# Edits to a minibinder against the CRISPR-associated endoribonuclease Cas2

The starting design is a 90-residue minibinder that meets its target, Cas2, through three strands and its second helix.

Target sequence: MNNRFMRVIVMFDLPVITEKERKIATKFRKYLLDDGFIMMQYSVYSRICKNNDDLNKHINRLKINAPKTGNIRLLQVTENQYNNIIMFSGTKKVEEDISIESLLVFE

Starting binder sequence: SKRGEIEAVLRLRKTGDYLLLFIVFEKNDDGKWNIYVDYDASNKKGEERLEEFAEELKEFNGSSDDLFEEIEDLILDFFEEILEEEEEEE

Folding the sequences together gives this model.
């Protein structure tokens, strides 16, 4: 029986070249926020799950809501592992409530 | 080619409401930036605020190398004003 809190991390890379692709990507981000995920960094979201049943519920919702394009991955970790994430660069959040993350691409 | 993507979220701790902005900007062949703004919010007030701000962003015209920082600064200022307004209503 597993009643421990678990942490899930969702990582994705979605195409955003066309307007349709951009709206799909925004809709997926909205889904994650509505389902209680918090943005860690660009296209990386996390959520606490109460137990294994709660975890399975969120996995099933992700299966339904995930776009069919791009790459989307979920990793389950313990809270201890999550809390021990090592920060190598000193990017500070401006406020607890504000997250602004960016990605620059040079080709 | 040069492309930027910005993902920005304001989440109001008191209510759990959020504002989401997703911005893609690309440098076109004539050296101007195309700016694509998508947004959503958890409530109608947030949607109306974002709609107005998104229109201001679409009118933003820059060919400078610092367009990225300018957009981030505008978003930060916008979110900070909202956060201050919510605190004053208490």
């Amino acid at each position: 029986m597993n009643n421990r809190f678990m942490r899930v991390i969702v990582m994705f890379d979605l195409p955003v070249i066309t307007e349709k692709e951009r709206k799909i990507a925004t809709k997926f981000r909205k889904y994650l926020l509505d389902d209680g995920f918090i943005m860690m960094q660009y296209s990386v979201y996390s959520r606490i799950c109460k137990n294994n049943d709660d975890l399975n519920k969120h996995i099933n919702r992700l299966k339904i809501n995930a776009p069919k394009t791009g790459n989307i991955r979920l990793l389950q970790v313990t809270e201890n592992q999550y809390n021990n994430i090592i920060m190598f660069s000193g990017t500070k959040k401006v406020e607890e409530d504000i997250s602004i993350e960016s990605l620059l691409v040079f080709e | 080619s040069k492309r930027g993507e910005i993902e920005a979220v304001l989440r109001l701790r008191k209510t759990g409401d959020y504002l989401l902005l997703f911005i893609v900007f690309e440098k076109n062949d004539d050296g101007k930036w195309n700016i694509y703004v998508d947004y959503d919010a958890s409530n109608k007030k947030g949607e109306e605020r974002l709609e107005e701000f998104a229109e201001e962003l679409k009118e933003f015209n820059g060919s400078s190398d610092d367009l990225f920082e300018e957009i981030e600064d505008l978003i930060l200022d916008f979110f900070e004003e909202i956060l201050e307004e919510e605190e004053e209503e208490e």

Binder strand 1 pairs backbone to backbone with the target's C-terminal stretch, from Asp97 to Val105. Strands 2 and 3 lie against the helical target surface running from Arg22 to Asp34, and helix 2 covers target Ile98, Ile100, Ser102 and Leu104. All structures and binding changes here come from computational prediction rather than measurement.

Each mutant is compared with the parent, meaning the best design up to that point. Residues below belong to the binder unless marked as the target's.

1. With V9E+Y36F, the binder's predicted hold on the target loosens. In the parent, Val9 of strand 1 rests on target Leu33 and Met39, and Tyr36 of strand 3 lies against target Arg22. The mutant cannot be placed reliably on the target. A carboxylate is plausibly costly among nonpolar side chains, but its effect cannot be separated from the loss of the tyrosine hydroxyl. Neither edit is kept.

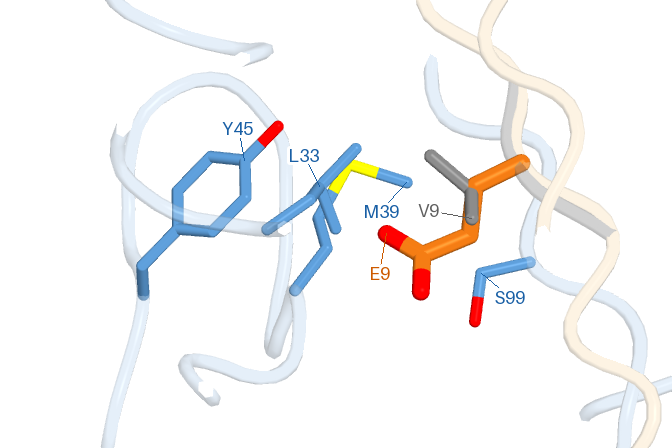
V9E is overlaid on the parent's pose, with the old side chain in gray, the new one in orange, and target Leu33, Met39, Tyr45 and Ser99 in blue. The close-ups each come from a single predicted structure, whose polar contacts are dashed; the discussion ignores those that don't recur across predictions.

2. If the binder acquires F68Y+F79L, the complex is expected to be about as stable as before. Both positions are on helix 2. Phe68 contacts target Ser102 and Leu104, whereas Tyr68 keeps only the leucine. Phe79 covers target Ile98 and Ile100, whereas Leu79 reaches only the former, which Glu80 now also touches. The helix appears to tolerate these conservative swaps, although opposing effects could cancel. The parent is retained.

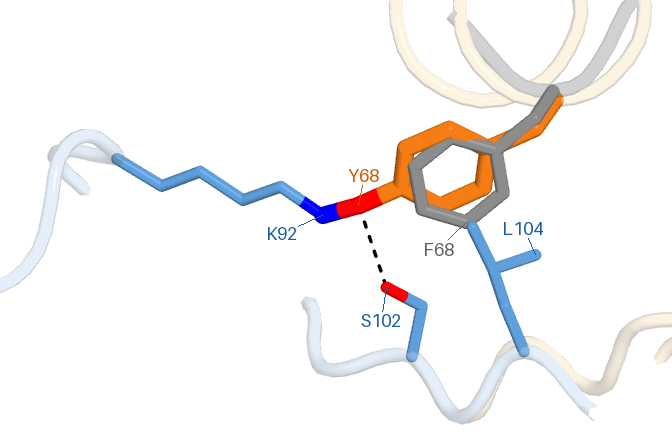
F68Y is shown with target Lys92, Ser102 and Leu104.

3. For this binder, R13M+L83M is predicted to hinder binding. Arg13, in a loop, forms a salt bridge with target Glu96, while Leu83 of helix 2 only grazes target Asp97 and Ile98. Methionine cannot supply that bridge, which may contribute to the decline. With two edits and no dependable model of the complex, however, the cause stays open. Both are dropped.

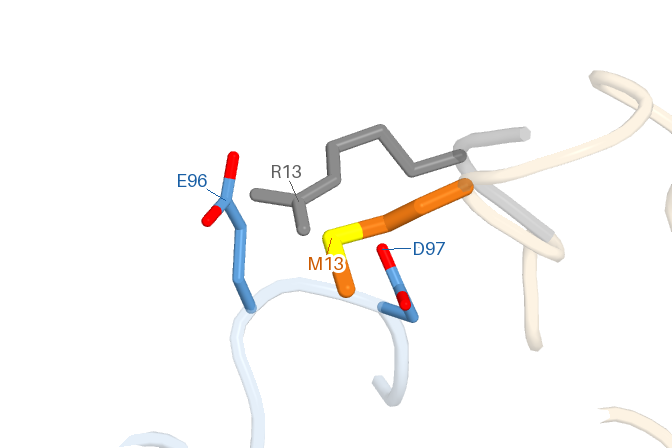
R13M is overlaid on the parent's pose beside target Glu96 and Asp97.

4. Mutant F68N behaves in the model as an improved binder. Asn68 gives up the phenylalanine's contact with target Ser102 but stays against target Leu104, and Phe25 of strand 2 now reaches that leucine too. A smaller residue at position 68 may leave room for this nonpolar contact, which does not appear with the bulky tyrosine of mutant 2. F68N is carried forward.

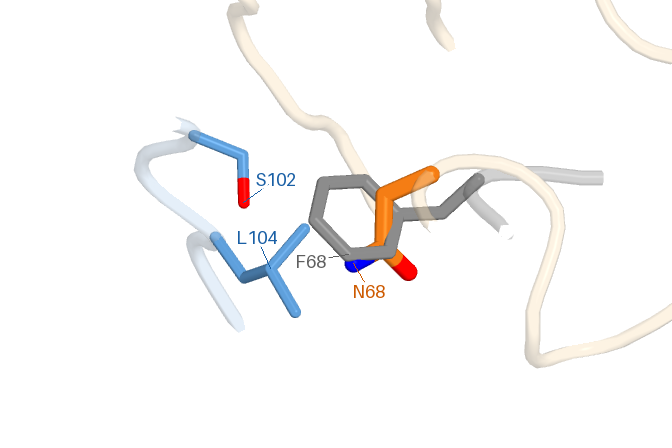
F68N is shown with target Ser102 and Leu104.

5. The prediction for F79Q is that it binds the target much worse. The edit replaces the helix 2 ring that covers target Ile98 and Ile100 with a polar amide, and no reliable bound arrangement emerges. Since leucine is tolerated here in mutant 2, the likely requirement is a hydrophobic side chain, not necessarily an aromatic one. Phe79 stays.

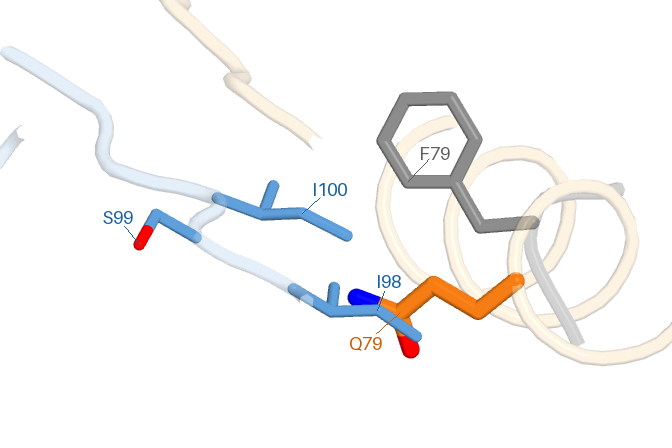
F79Q is overlaid on the parent's pose beside target Ile98, Ser99 and Ile100.

6. With Y18W, the modelled hold on the target tightens greatly. Tyr18 of strand 2 hydrogen-bonds to target Lys30 and Asp34 and lies against target Leu33 and Asp34. Trp18 trades the hydrogen bond to the lysine for packing against it and keeps the other contacts. The broader indole probably covers this helical surface better while still offering the aspartate a donor. Nearby, Leu20 loses contact with target Lys30, and the Asp38 salt bridge moves from target Lys23 to target Arg22. The parent now carries Y18W+F68N.

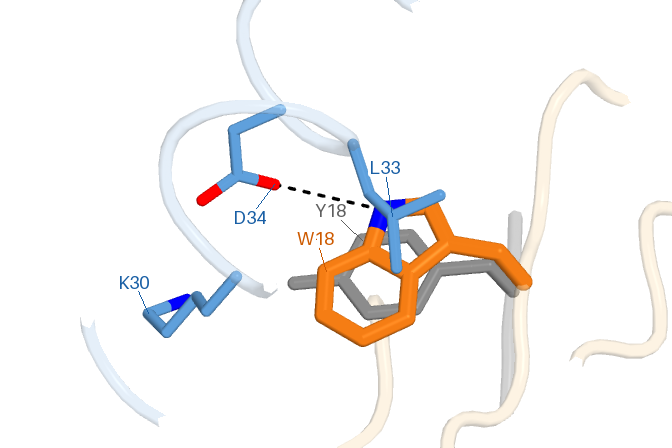
Y18W is shown with target Lys30, Leu33 and Asp34.

7. If the binder acquires F25I, the complex is expected to be less stable. Phe25 reaches from strand 2 to target Leu104, but the shorter, branched Ile25 makes no consistent target contact. The salt bridge between Asp38 and target Arg22 also disappears. Hydrophobicity alone seems insufficient without the reach of the ring, in keeping with the interpretation of mutant 4. The edit is dropped.

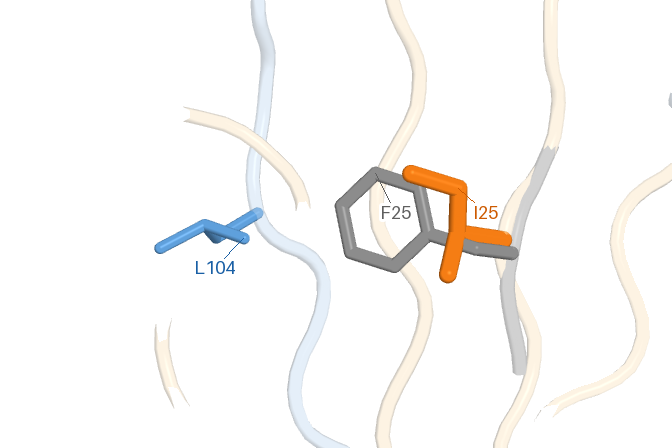
F25I is shown with target Leu104.

8. For this binder, Y36F alone is predicted to hinder binding severely. Tyr36 of strand 3 lies against target Arg22, and removing just its hydroxyl leaves the complex without a trustworthy placement. The parent shows no hydrogen bond from that hydroxyl to the target, so the contacts do not explain the loss. The result also cautions against blaming mutant 1 on V9E alone. Tyr36 stays.

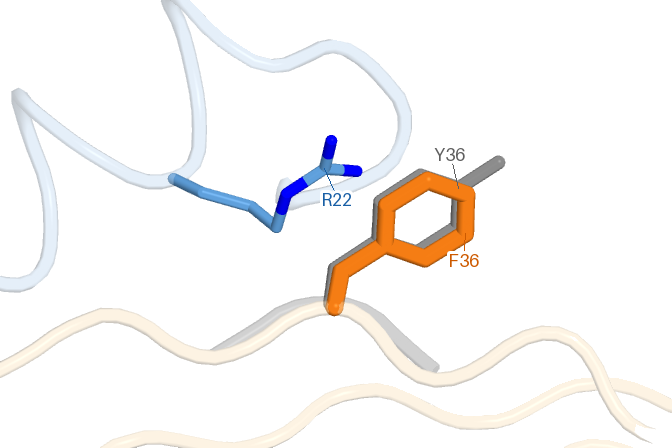
Y36F is shown with target Arg22.

9. Mutant L83K behaves in the model as a badly compromised binder. In the current parent, Leu83 of helix 2 rests on target Ile98, whereas Lys83 contacts target Asp97 and forms a salt bridge with it. Asp38 loses its packing and salt bridge with target Arg22, and Glu5 loses its packing against target Leu103. In exchange, Asp38 hydrogen-bonds to target Thr26 and Glu80 touches target Ile98. The new ion pair apparently cannot repay the lost hydrophobic contact and the shifts elsewhere. The edit is not kept.

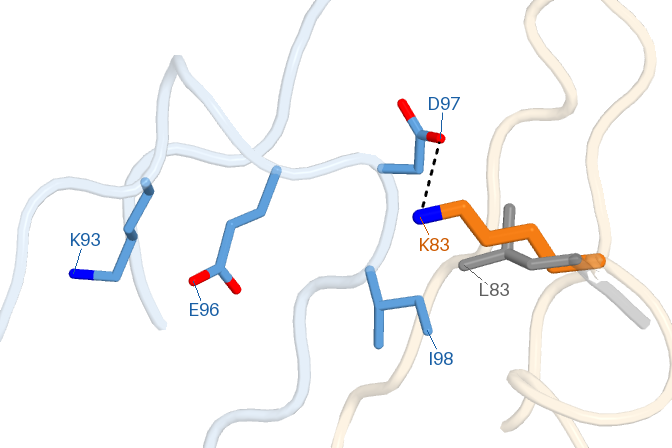
L83K is shown with target Lys93, Glu96, Asp97 and Ile98.

10. With E5Y+E7I, the predicted hold on the target loosens drastically. Both glutamates sit on strand 1. Glu5 hydrogen-bonds to target Tyr42, while Glu7 forms a salt bridge with target Arg29 and hydrogen-bonds to target Tyr45 and the backbone of target Ser43. Isoleucine cannot make such side-chain bonds, and tyrosine replaces a charge with bulk. The mutant's placement is uncertain, and either edit or both could be responsible. The parent is retained.

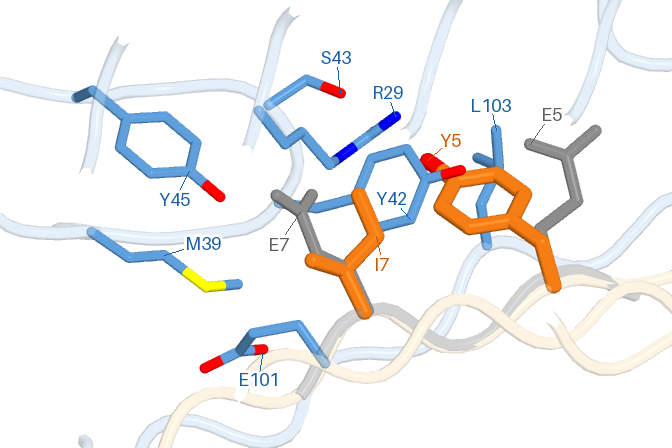
E5Y+E7I is overlaid on the parent's pose among target Arg29, Met39, Tyr42, Ser43, Tyr45, Glu101 and Leu103.

11. If the binder acquires E72K, the complex is expected to be less stable. Like the glutamate, Lys72 of helix 2 lies against target Ile100 and hydrogen-bonds to target Ser102. Elsewhere, Val24 loses target Val16, while Asp38 gains a salt bridge with target Lys23 and Asn68 a hydrogen bond to target Ser102. The local contacts do not account for the decline, although the charge reversal itself may be unfavorable. Glu72 stays.

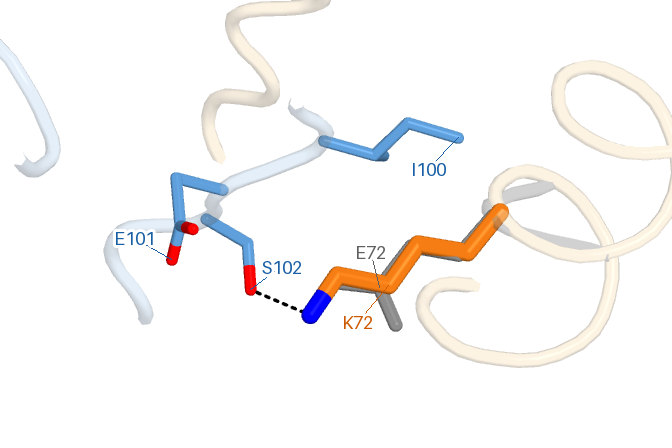
E72K is shown with target Ile100, Glu101 and Ser102.

12. For this binder, E5W is predicted to hinder binding severely. Glu5 fits against target Tyr42 and Leu103, hydrogen-bonding to the tyrosine and pairing its backbone with the leucine's. With tryptophan, no dependable complex is obtained. A large ring may crowd this part of strand 1 while removing the carboxylate acceptor, an explanation that would also fit the tyrosine in mutant 10. The edit is dropped.

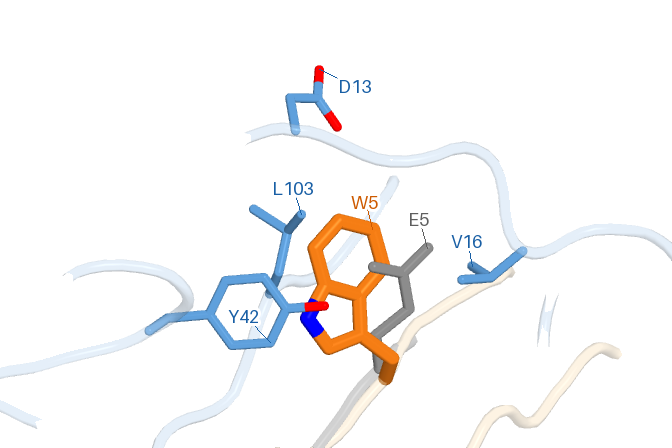
E5W is overlaid on the parent's pose beside target Asp13, Val16, Tyr42 and Leu103.

13. Mutant R13Q+Y36R behaves in the model as a far poorer binder. In this parent, loop residue Arg13 hydrogen-bonds to the backbone of target Val94 and touches target Glu95, and Tyr36 still lies against target Arg22. The mutant cannot be positioned with confidence. Arg36 could repel the target arginine, and the shorter Gln13 might miss the loop's contacts, but neither effect is isolated. Neither edit is kept.

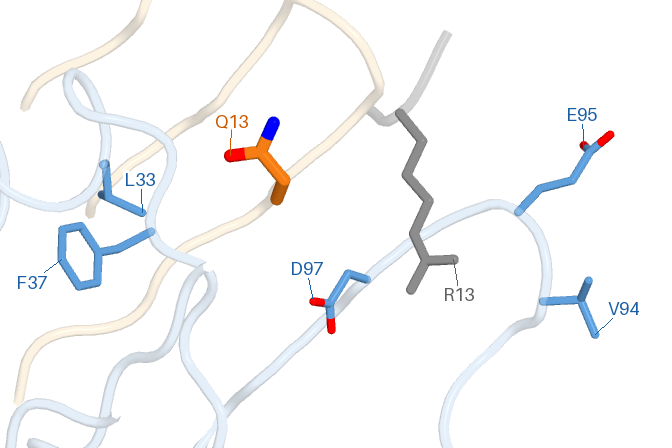
R13Q is overlaid on the parent's pose beside target Leu33, Phe37, Val94, Glu95 and Asp97.

14. The prediction for R3L+L83F is that it binds the target much worse. Arg3 of strand 1 lies against target Val105 and pairs with its backbone, while Leu83 rests on target Ile98. Leucine could in principle preserve the backbone pairing, and phenylalanine remains hydrophobic, yet no reliable complex results. The contacts do not reveal which edit is responsible. The parent is retained.

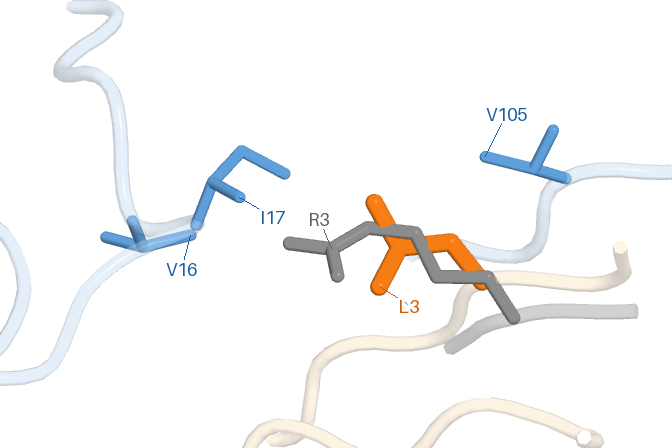
R3L is overlaid on the parent's pose beside target Val16, Ile17 and Val105.

15. With K2E+V9I, the predicted hold on the target is essentially unchanged. Lys2, in the N-terminal loop, forms a salt bridge with target Glu107 and a backbone hydrogen bond with target Val105, whereas Glu2 merely brushes the valine. Ile9 keeps the contacts of Val9 with target Leu33, Met39 and Ser99 and extends to target Tyr45. The Asp38 salt bridge with target Arg22 is lost. Added packing may offset the losses, or all these changes may matter little. Neither edit is carried forward.

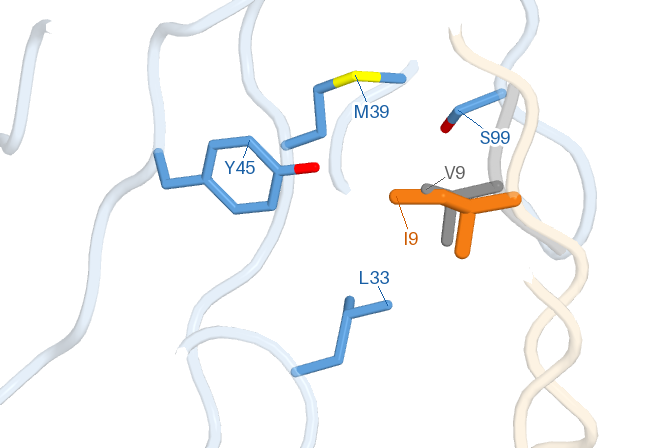
V9I is shown with target Leu33, Met39, Tyr45 and Ser99.

16. If the binder acquires D40A+E80K, the complex is expected to be more stable. On strand 3, Ala40 lies against target Lys30, as does the parent's Asp40, which makes no salt bridge there. On helix 2, Glu80 has no consistent target contact, and Lys80 only skims target Glu95 and Ile98. Making the binder less negative may suit the acidic stretch around target Glu95, but the contacts change little and neither edit can be credited alone. Both are kept.

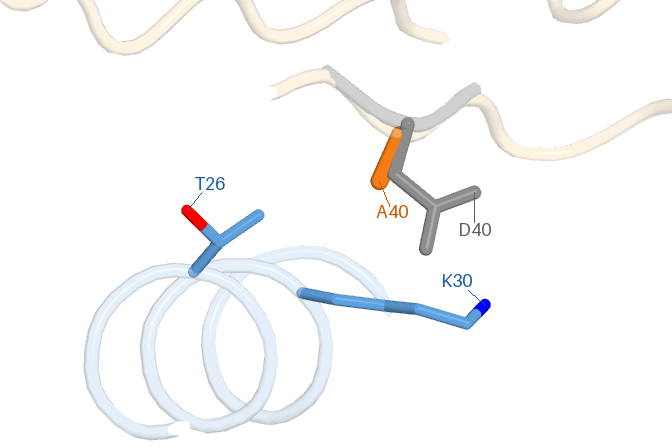
D40A is shown with target Thr26 and Lys30.

The best design overall is mutant 16, which carries Y18W+D40A+F68N+E80K. It is predicted to bind far better than the starting design, and its interface is modelled with confidence.

Final binder sequence: SKRGEIEAVLRLRKTGDWLLLFIVFEKNDDGKWNIYVDYAASNKKGEERLEEFAEELKEFNGSSDDLNEEIEDLILDFFKEILEEEEEEE

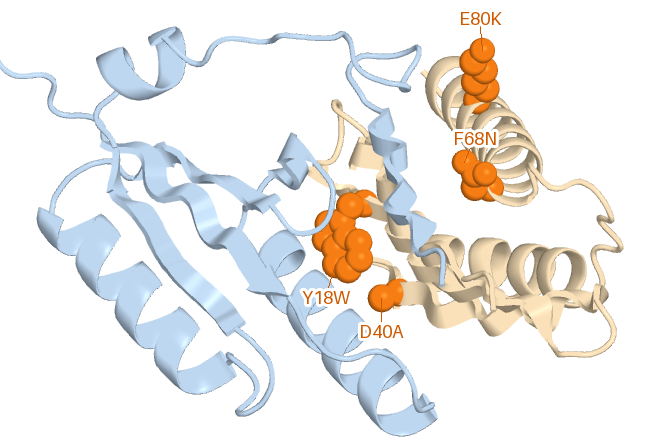
The whole final complex is shown with the target in pale blue, the binder in pale orange, and the side chains that differ from the start as orange spheres.

Against this target, the predictions favor a binder whose first strand pairs with the C-terminal stretch of Cas2. That strand presents Glu5 to target Tyr42, Glu7 to target Arg29, Ser43 and Tyr45, and a branched hydrophobic residue at position 9 to target Leu33 and Met39. Over the helical surface, the clearest gain comes from tryptophan at position 18, which combines broad packing with a hydrogen bond to target Asp34. Tyrosine is preferred at position 36, against target Arg22, while position 40 needs no charge.

Along target Ile98, Ile100 and Leu104, the predictions favor hydrophobic side chains at binder positions 79 and 83, phenylalanine at 25, and the compact asparagine at 68. They also prefer glutamate to lysine at position 72, which in the final model forms a salt bridge with target Lys92. They disfavor a bulky ring at position 5, a shorter side chain at 25, removal of the Tyr36 hydroxyl, and polar or charged replacements at 79 and 83, even when the replacement brings a new salt bridge.